# Reshaping a minibinder for ribosomal protein bS6

The target was the small ribosomal subunit protein bS6 from Bacteroidota.

Target sequence: MEVRNYETVFIVTPVLNEGQVQETVEKFTQVLKENSADILSTEAWGLRKLAYPIQKKTTGYYFCLEFTGSGNIVDVLELAYRRDERIIRFLTTVLDKHAVDYNRRRRNGEMNQQKAAKETEAVAQ

Starting binder: RRRLSREFREYISWLESRDPGLREAIRRIMKARDLDEALRIYERNGRGLSPSIVVAILDYAKEERQ

Structure prediction before any mutation:
């Protein structure tokens, strides 16, 4: 099985407290780790508006995991999302080399993006 | 009035020069109302982008609309 680079974006229901949200994120990092994935980054993108309401919610907490893995890892991950009522929506995509390069540069500070936003995300790790 | 990093803007320009089809996708992402919509545009048209790049584009575009 070839190894591929992925980003997975998932949206956590806004009714959870911070500890419950952290538990939710940890569950899916464990799903990845138990399936031999290598997690490169975990990012919180904050509370954001949904395109239309789900279960009366108009917002959700967006998270993005970047990881490498092979085989059926995406199928396993997405089944776990579908079975978890805390996950409103998700999207998993394979990254091409340009996206991988952008992510590496951004993690290394080579994109020279606004420091305040970057420092806030780093603290959240 | 400098809300976009020069390096990020140079990176976007480089991507567009390598894949001109991305120019239209990026324009549509900049006009998206929310990240959910922006990610749908990416999913259809965004070869060479990623969710991380999409959120960066959207956030910069929203700052300029302010």

All structures and binding effects here are computed predictions, not experimental findings.

## Helix 3 and its neighbours

In the first step, L39W was likely a large setback relative to the starting design, which remained the incumbent. Leu39, in binder helix 3, had only grazed the target's Val9, Tyr62 and Leu91. Tryptophan pressed against target Val9, Ile11 and Tyr62, but the binder shifted, its Leu35 leaving target Trp45 and its Glu43 leaving target Leu91. The indole ring probably needed more room than this site offered.

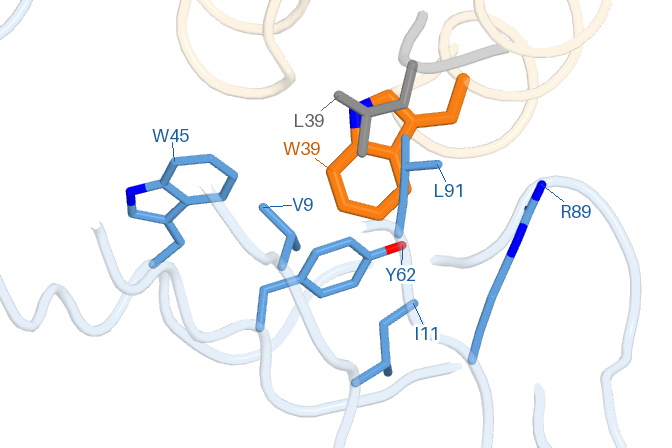
L39W, with the old side chain in gray, the new one in orange, and target residues including Val9, Ile11 and Tyr62 in blue. Dashes in these pictures mark polar contacts in a single prediction; a bond that most other predictions lack is treated as absent in the text.

G48A+D59G was expected to weaken the complex greatly. The variant could not be placed reliably on the target. Binder Gly48 had sat in a loop beside target Asp96 and Ala99, while Asp59, in helix 4, had formed a salt bridge with target Arg48. The loop may need glycine's conformational freedom, though this step could not separate the replacements.

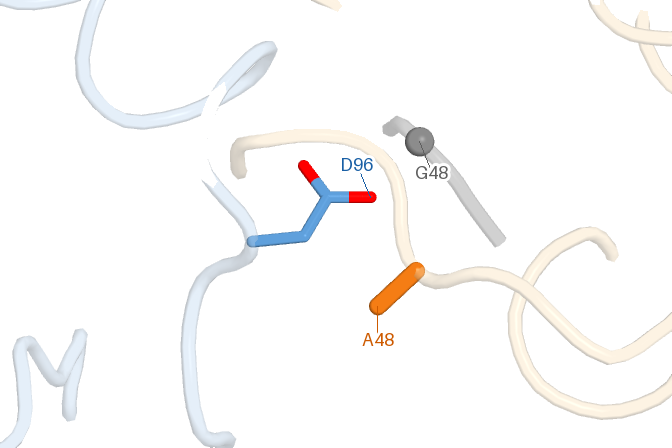
G48A near target Asp96, with the variant laid onto the earlier design's pose.

Against the incumbent, D36N+S52G was predicted to be much weaker. No dependable binding mode emerged. Binder Asp36 had paired with target Arg89 and hydrogen-bonded to the backbone of target Ala51; binder Ser52 had hydrogen-bonded to target Glu7 and Arg106. Asparagine lacks the charge and glycine the hydroxyl, so either replacement could have removed a polar anchor.

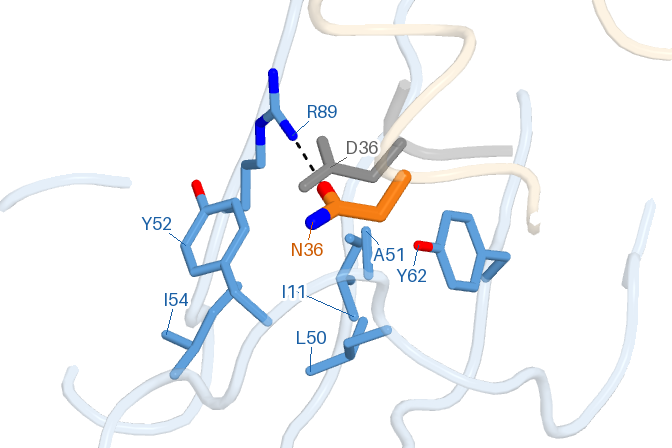
D36N among target residues including Ala51, Tyr52 and Arg89.

## Around target Arg48 and Ala99

For predicted binding, D59G alone was inconsequential, and the incumbent stayed. The binder gave up its salt bridge to target Arg48, which therefore seemed dispensable. By inference, the earlier setback with G48A+D59G arose from the alanine or from the combination.

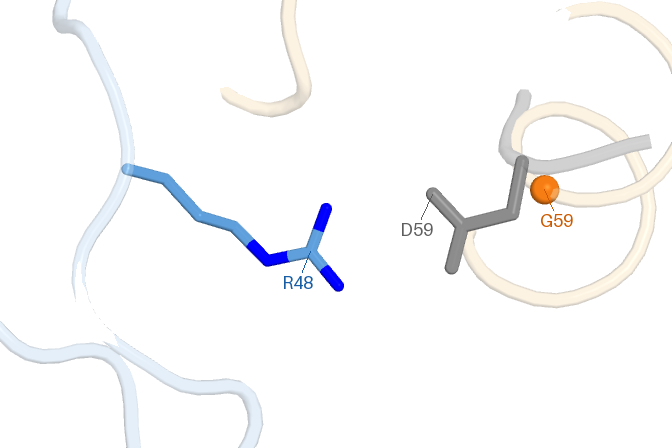
D59G beside target Arg48.

S50V was likely a setback. The binder's loop serine had lightly touched target Glu7, Leu95 and Ala99, and valine nestled closer to each. However, neighbouring binder Ser52 traded its hydrogen bond with target Arg106 for one with Asn103. A branched, nonpolar side chain may have disturbed the polar network at the start of helix 4.

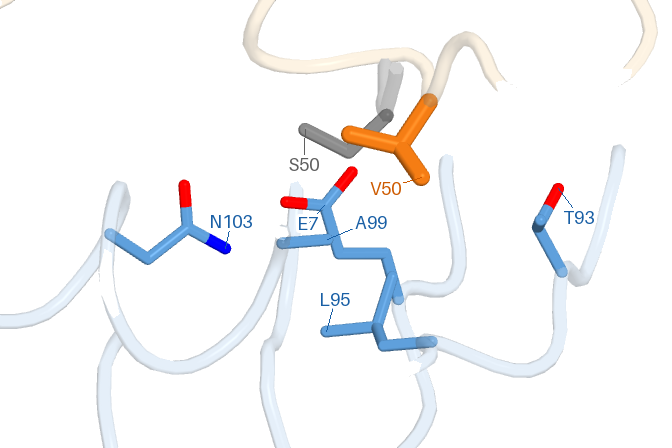
S50V with target residues including Glu7, Leu95, Ala99 and Asn103.

## Beside target His98 and Leu91

W14L+L39M was expected to weaken the complex. In binder helix 1, Leu14 still rested on target His98, as tryptophan had. Binder Met39 kept only a glancing contact with target Leu91, losing those with Val9 and Tyr62. Either the smaller surface offered to the histidine or methionine's greater flexibility might have been responsible.

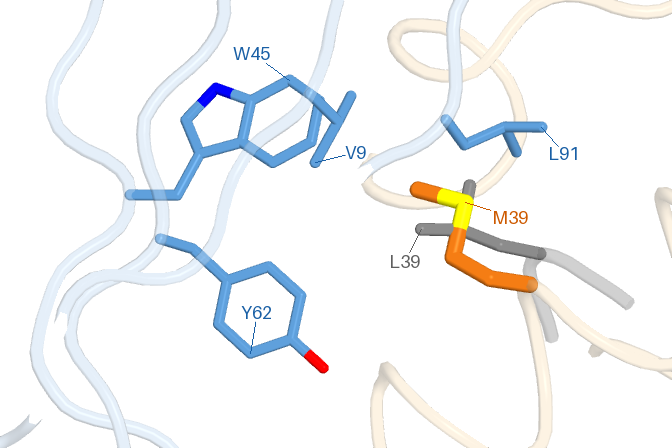
L39M with target Val9, Trp45, Tyr62 and Leu91.

Compared with the incumbent, E43K was predicted to be stronger, and it was carried forward. Both side chains lay against target Leu91 from binder helix 3, so the direct contacts did not explain the gain. Elsewhere, binder Arg18 settled against target His98, while binder Lys62 approached the like charge of target Arg48. The charge reversal may have acted through broader electrostatics or a small repositioning.

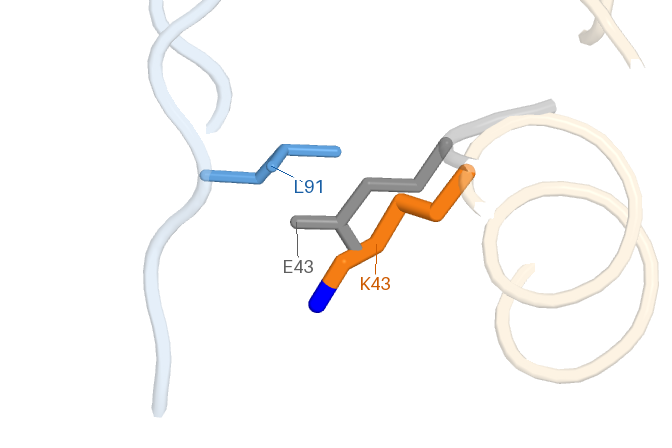
E43K beside target Leu91.

## Helix 4 between target Trp45 and Tyr102

For modelled binding, R40P+V55F was very harmful. In helix 4, Phe55 kept valine's contact with target Trp45 and also reached Arg48, but the binder moved, and its Tyr11 lost a hydrogen bond to the backbone of target His98. Binder Arg40 had only brushed target Ala51, and proline made no lasting contact. Proline could have distorted helix 3, or the phenyl ring could have crowded the interface.

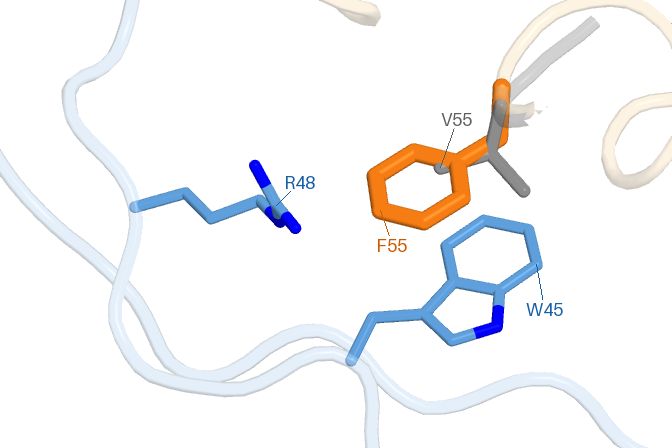
V55F with target Trp45 and Arg48.

P51L+A56D was likely an improvement, and both replacements joined E43K in the incumbent. At the start of helix 4, Leu51 kept proline's contacts with target Glu7, Val9 and Thr93, gave up Trp45, and added a backbone hydrogen bond to target Glu7. Unlike proline, leucine has a backbone NH to donate.

Further along, binder Ala56 had scarcely reached the target, whereas Asp56 hydrogen-bonded to target Tyr102 and formed a salt bridge with Arg106, both natural partners for a carboxylate. The binder's Arg3 and Ser5 also gained backbone hydrogen bonds with target Gln113 and Met111, respectively. Either replacement, or both, could have supplied the benefit.

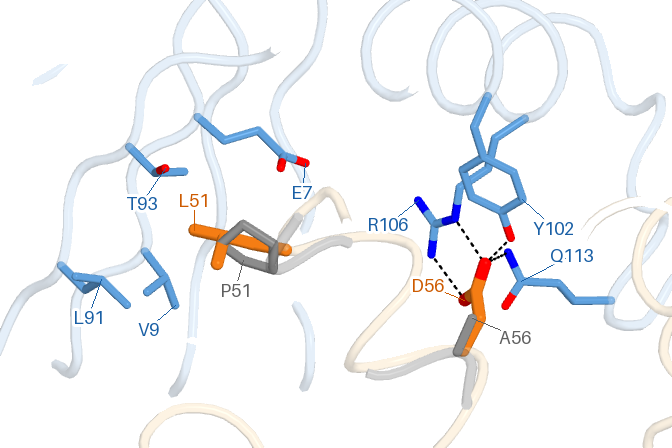
P51L+A56D with target residues including Glu7, Val9, Thr93, Tyr102 and Arg106.

L49W+I53D was expected to weaken the complex severely. The variant's position on the target was uncertain. Binder Ile53 had leaned on target Tyr102, and the loop residue Leu49 had skimmed target Ala99. Burying a charge against an aromatic ring is generally costly, and tryptophan may also have overfilled the loop.

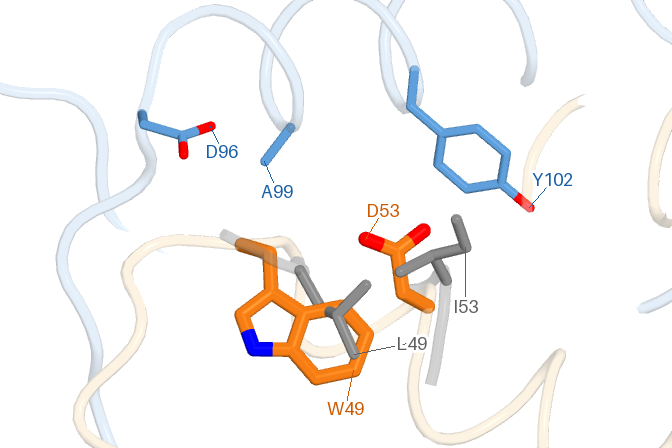
L49W+I53D with target Asp96, Ala99 and Tyr102.

Set against the incumbent, G48R+L51H was computed to be much weaker. Binder Arg48 merely grazed target Asp96. Binder His51 retained the backbone bond to target Glu7 and spread onto Trp45, Leu91 and Thr92, yet the binder's Arg3 and Ser5 lost their bonds to target Gln113 and Met111. A polar ring may suit this largely nonpolar patch poorly, or losing the glycine may have strained the loop.

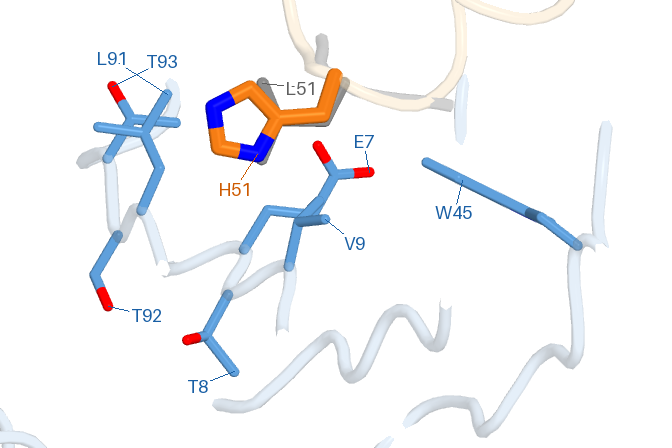
L51H among target residues including Glu7, Val9, Trp45, Leu91 and Thr93.

## The charged rim

For predicted binding, R2E+L58F was very harmful. Neither arginine nor glutamate at binder position 2 held a steady target contact, and Phe58 in helix 4 only brushed target Arg48, as leucine had. Binder Arg40 came near target Arg89, a possible repulsion, but the contacts did not account for so large a loss.

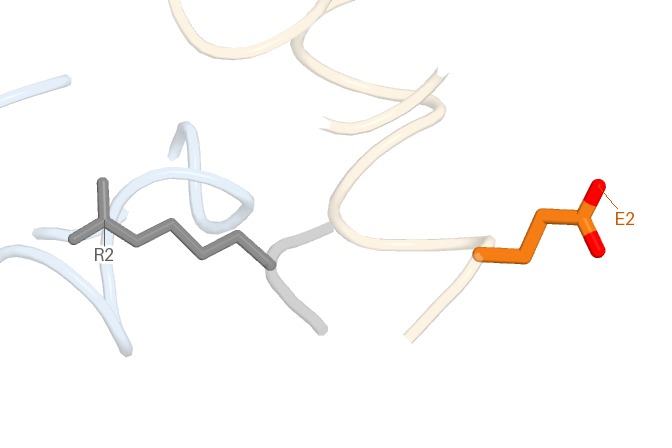
R2E, with the old binder laid onto the new pose and no target residue close enough to draw.

D56A+D59N was likely a major setback. Alanine removed the binder's hydrogen bond to target Tyr102 and salt bridge to Arg106, while asparagine removed the bridge to target Arg48. Backbone pairing with target Met111 and Gln113 also disappeared. Because D59G had been tolerated, losing Asp56 was the more plausible cause, although it was not tested alone.

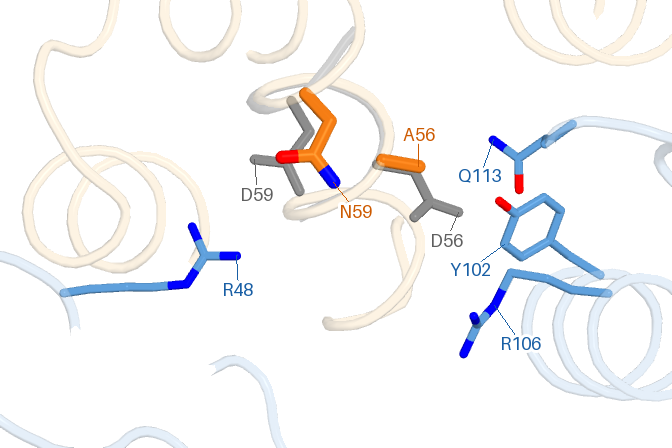
D56A+D59N with target Arg48, Tyr102, Arg106 and Gln113.

E7A was expected to leave the complex essentially unchanged, and it was not kept. The binder's own Glu7, in helix 1, had made only passing contact with target Arg105, Glu110 and Met111. Alanine tucked against that methionine, suggesting that this position did not need a charge.

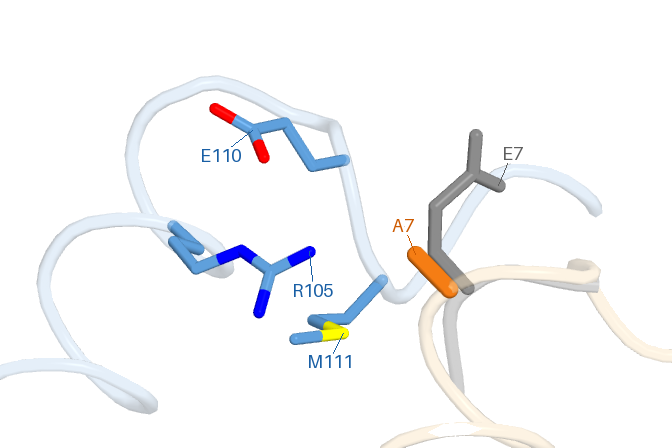
Binder replacement E7A with target Arg105, Glu110 and Met111.

## Helix 4 against the target's strands

Relative to the incumbent, V55L+E64L was predicted to be stronger, and it became the new incumbent. Binder Leu55 lay against target Trp45, as valine had, while position 64 made no steady target contact before or after. Binder Leu51 gained contact with target Thr8, and binder Asp59 lost its salt bridge to target Arg48. Leucine favors helices more than valine does and may have fitted the indole better, but neither replacement was isolated.

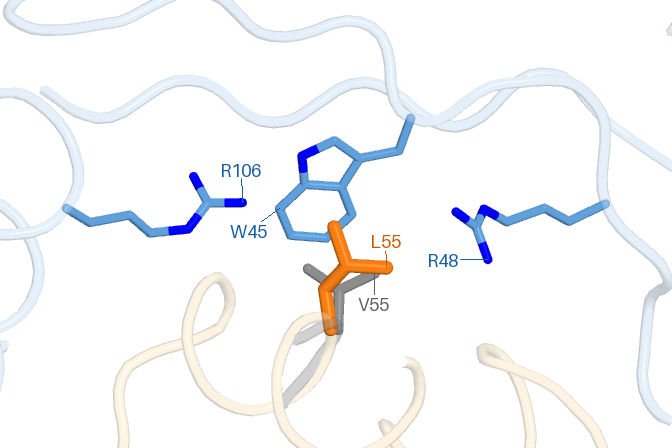
V55L with target Trp45, Arg48 and Arg106.

For modelled binding, the double reversion L51P+L55V was very harmful. Binder Pro51 lost the backbone hydrogen bond to target Glu7 and the contacts with Thr8 and Thr93, while binder Val55 still met target Trp45. The binder's Ser50 also lost a hydrogen bond to target Asn103. This supported keeping the two leucines without showing which mattered more.

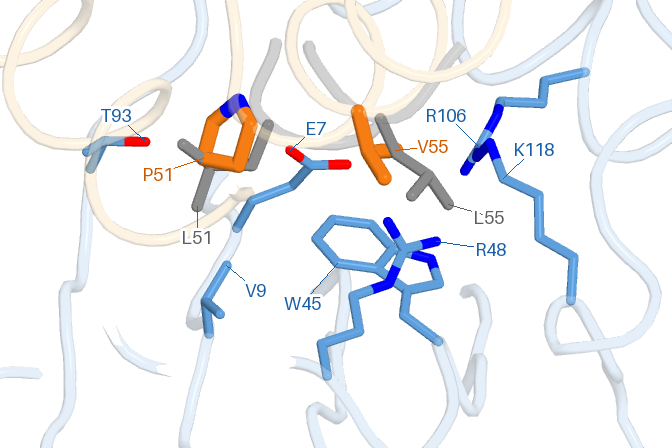
L51P+L55V with target residues including Glu7, Val9, Trp45 and Thr93.

## The whole interface

The best design carried E43K+P51L+V55L+A56D+E64L and was predicted to bind far better than the starting binder.

Final sequence: RRRLSREFREYISWLESRDPGLREAIRRIMKARDLDEALRIYKRNGRGLSLSIVLDILDYAKELRQ

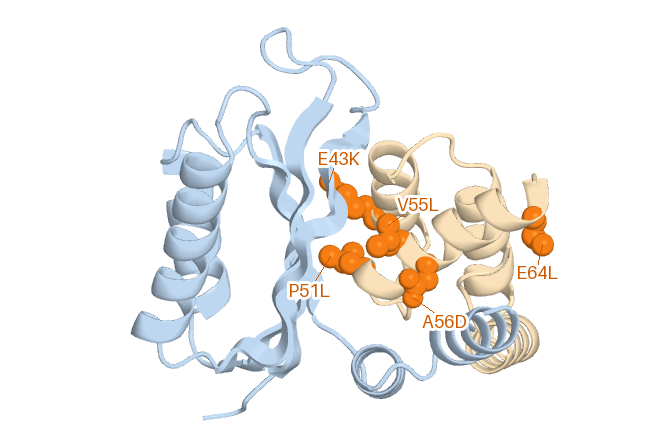
The final complex, with the target in pale blue, the binder in pale orange, and side chains that differ from the start as orange spheres.

The predictions favored a binder whose helix 4 combined moderate nonpolar bulk with well-placed polar groups. On the nonpolar side, Leu51 covered target Val9 and Thr93, Leu55 met target Trp45, and Ile53 met target Tyr102. On the polar side, binder Ser52 and the backbone of Leu51 hydrogen-bonded to target Glu7, and an acid at binder position 56 engaged target Tyr102 and Arg106.

In helix 3, the favored design kept Leu35 against target Trp45 and Tyr62, Asp36 paired with target Arg89, and Tyr42 bonded to target Thr93, with lysine preferred over glutamate at position 43. The binder's aromatic Phe8, Tyr11 and Trp14 covered the target helix around His98 and Tyr102. The charges of binder Glu7 and Asp59 appeared optional.

The predictions argued against tryptophan at binder position 39 and valine at 50. With less certainty, because the evidence came from paired replacements, they also argued against replacing Gly48, stripping the polar groups from 36, 52 or 56, and placing proline at 40, proline or histidine at 51, aspartate at 53, or phenylalanine at 55.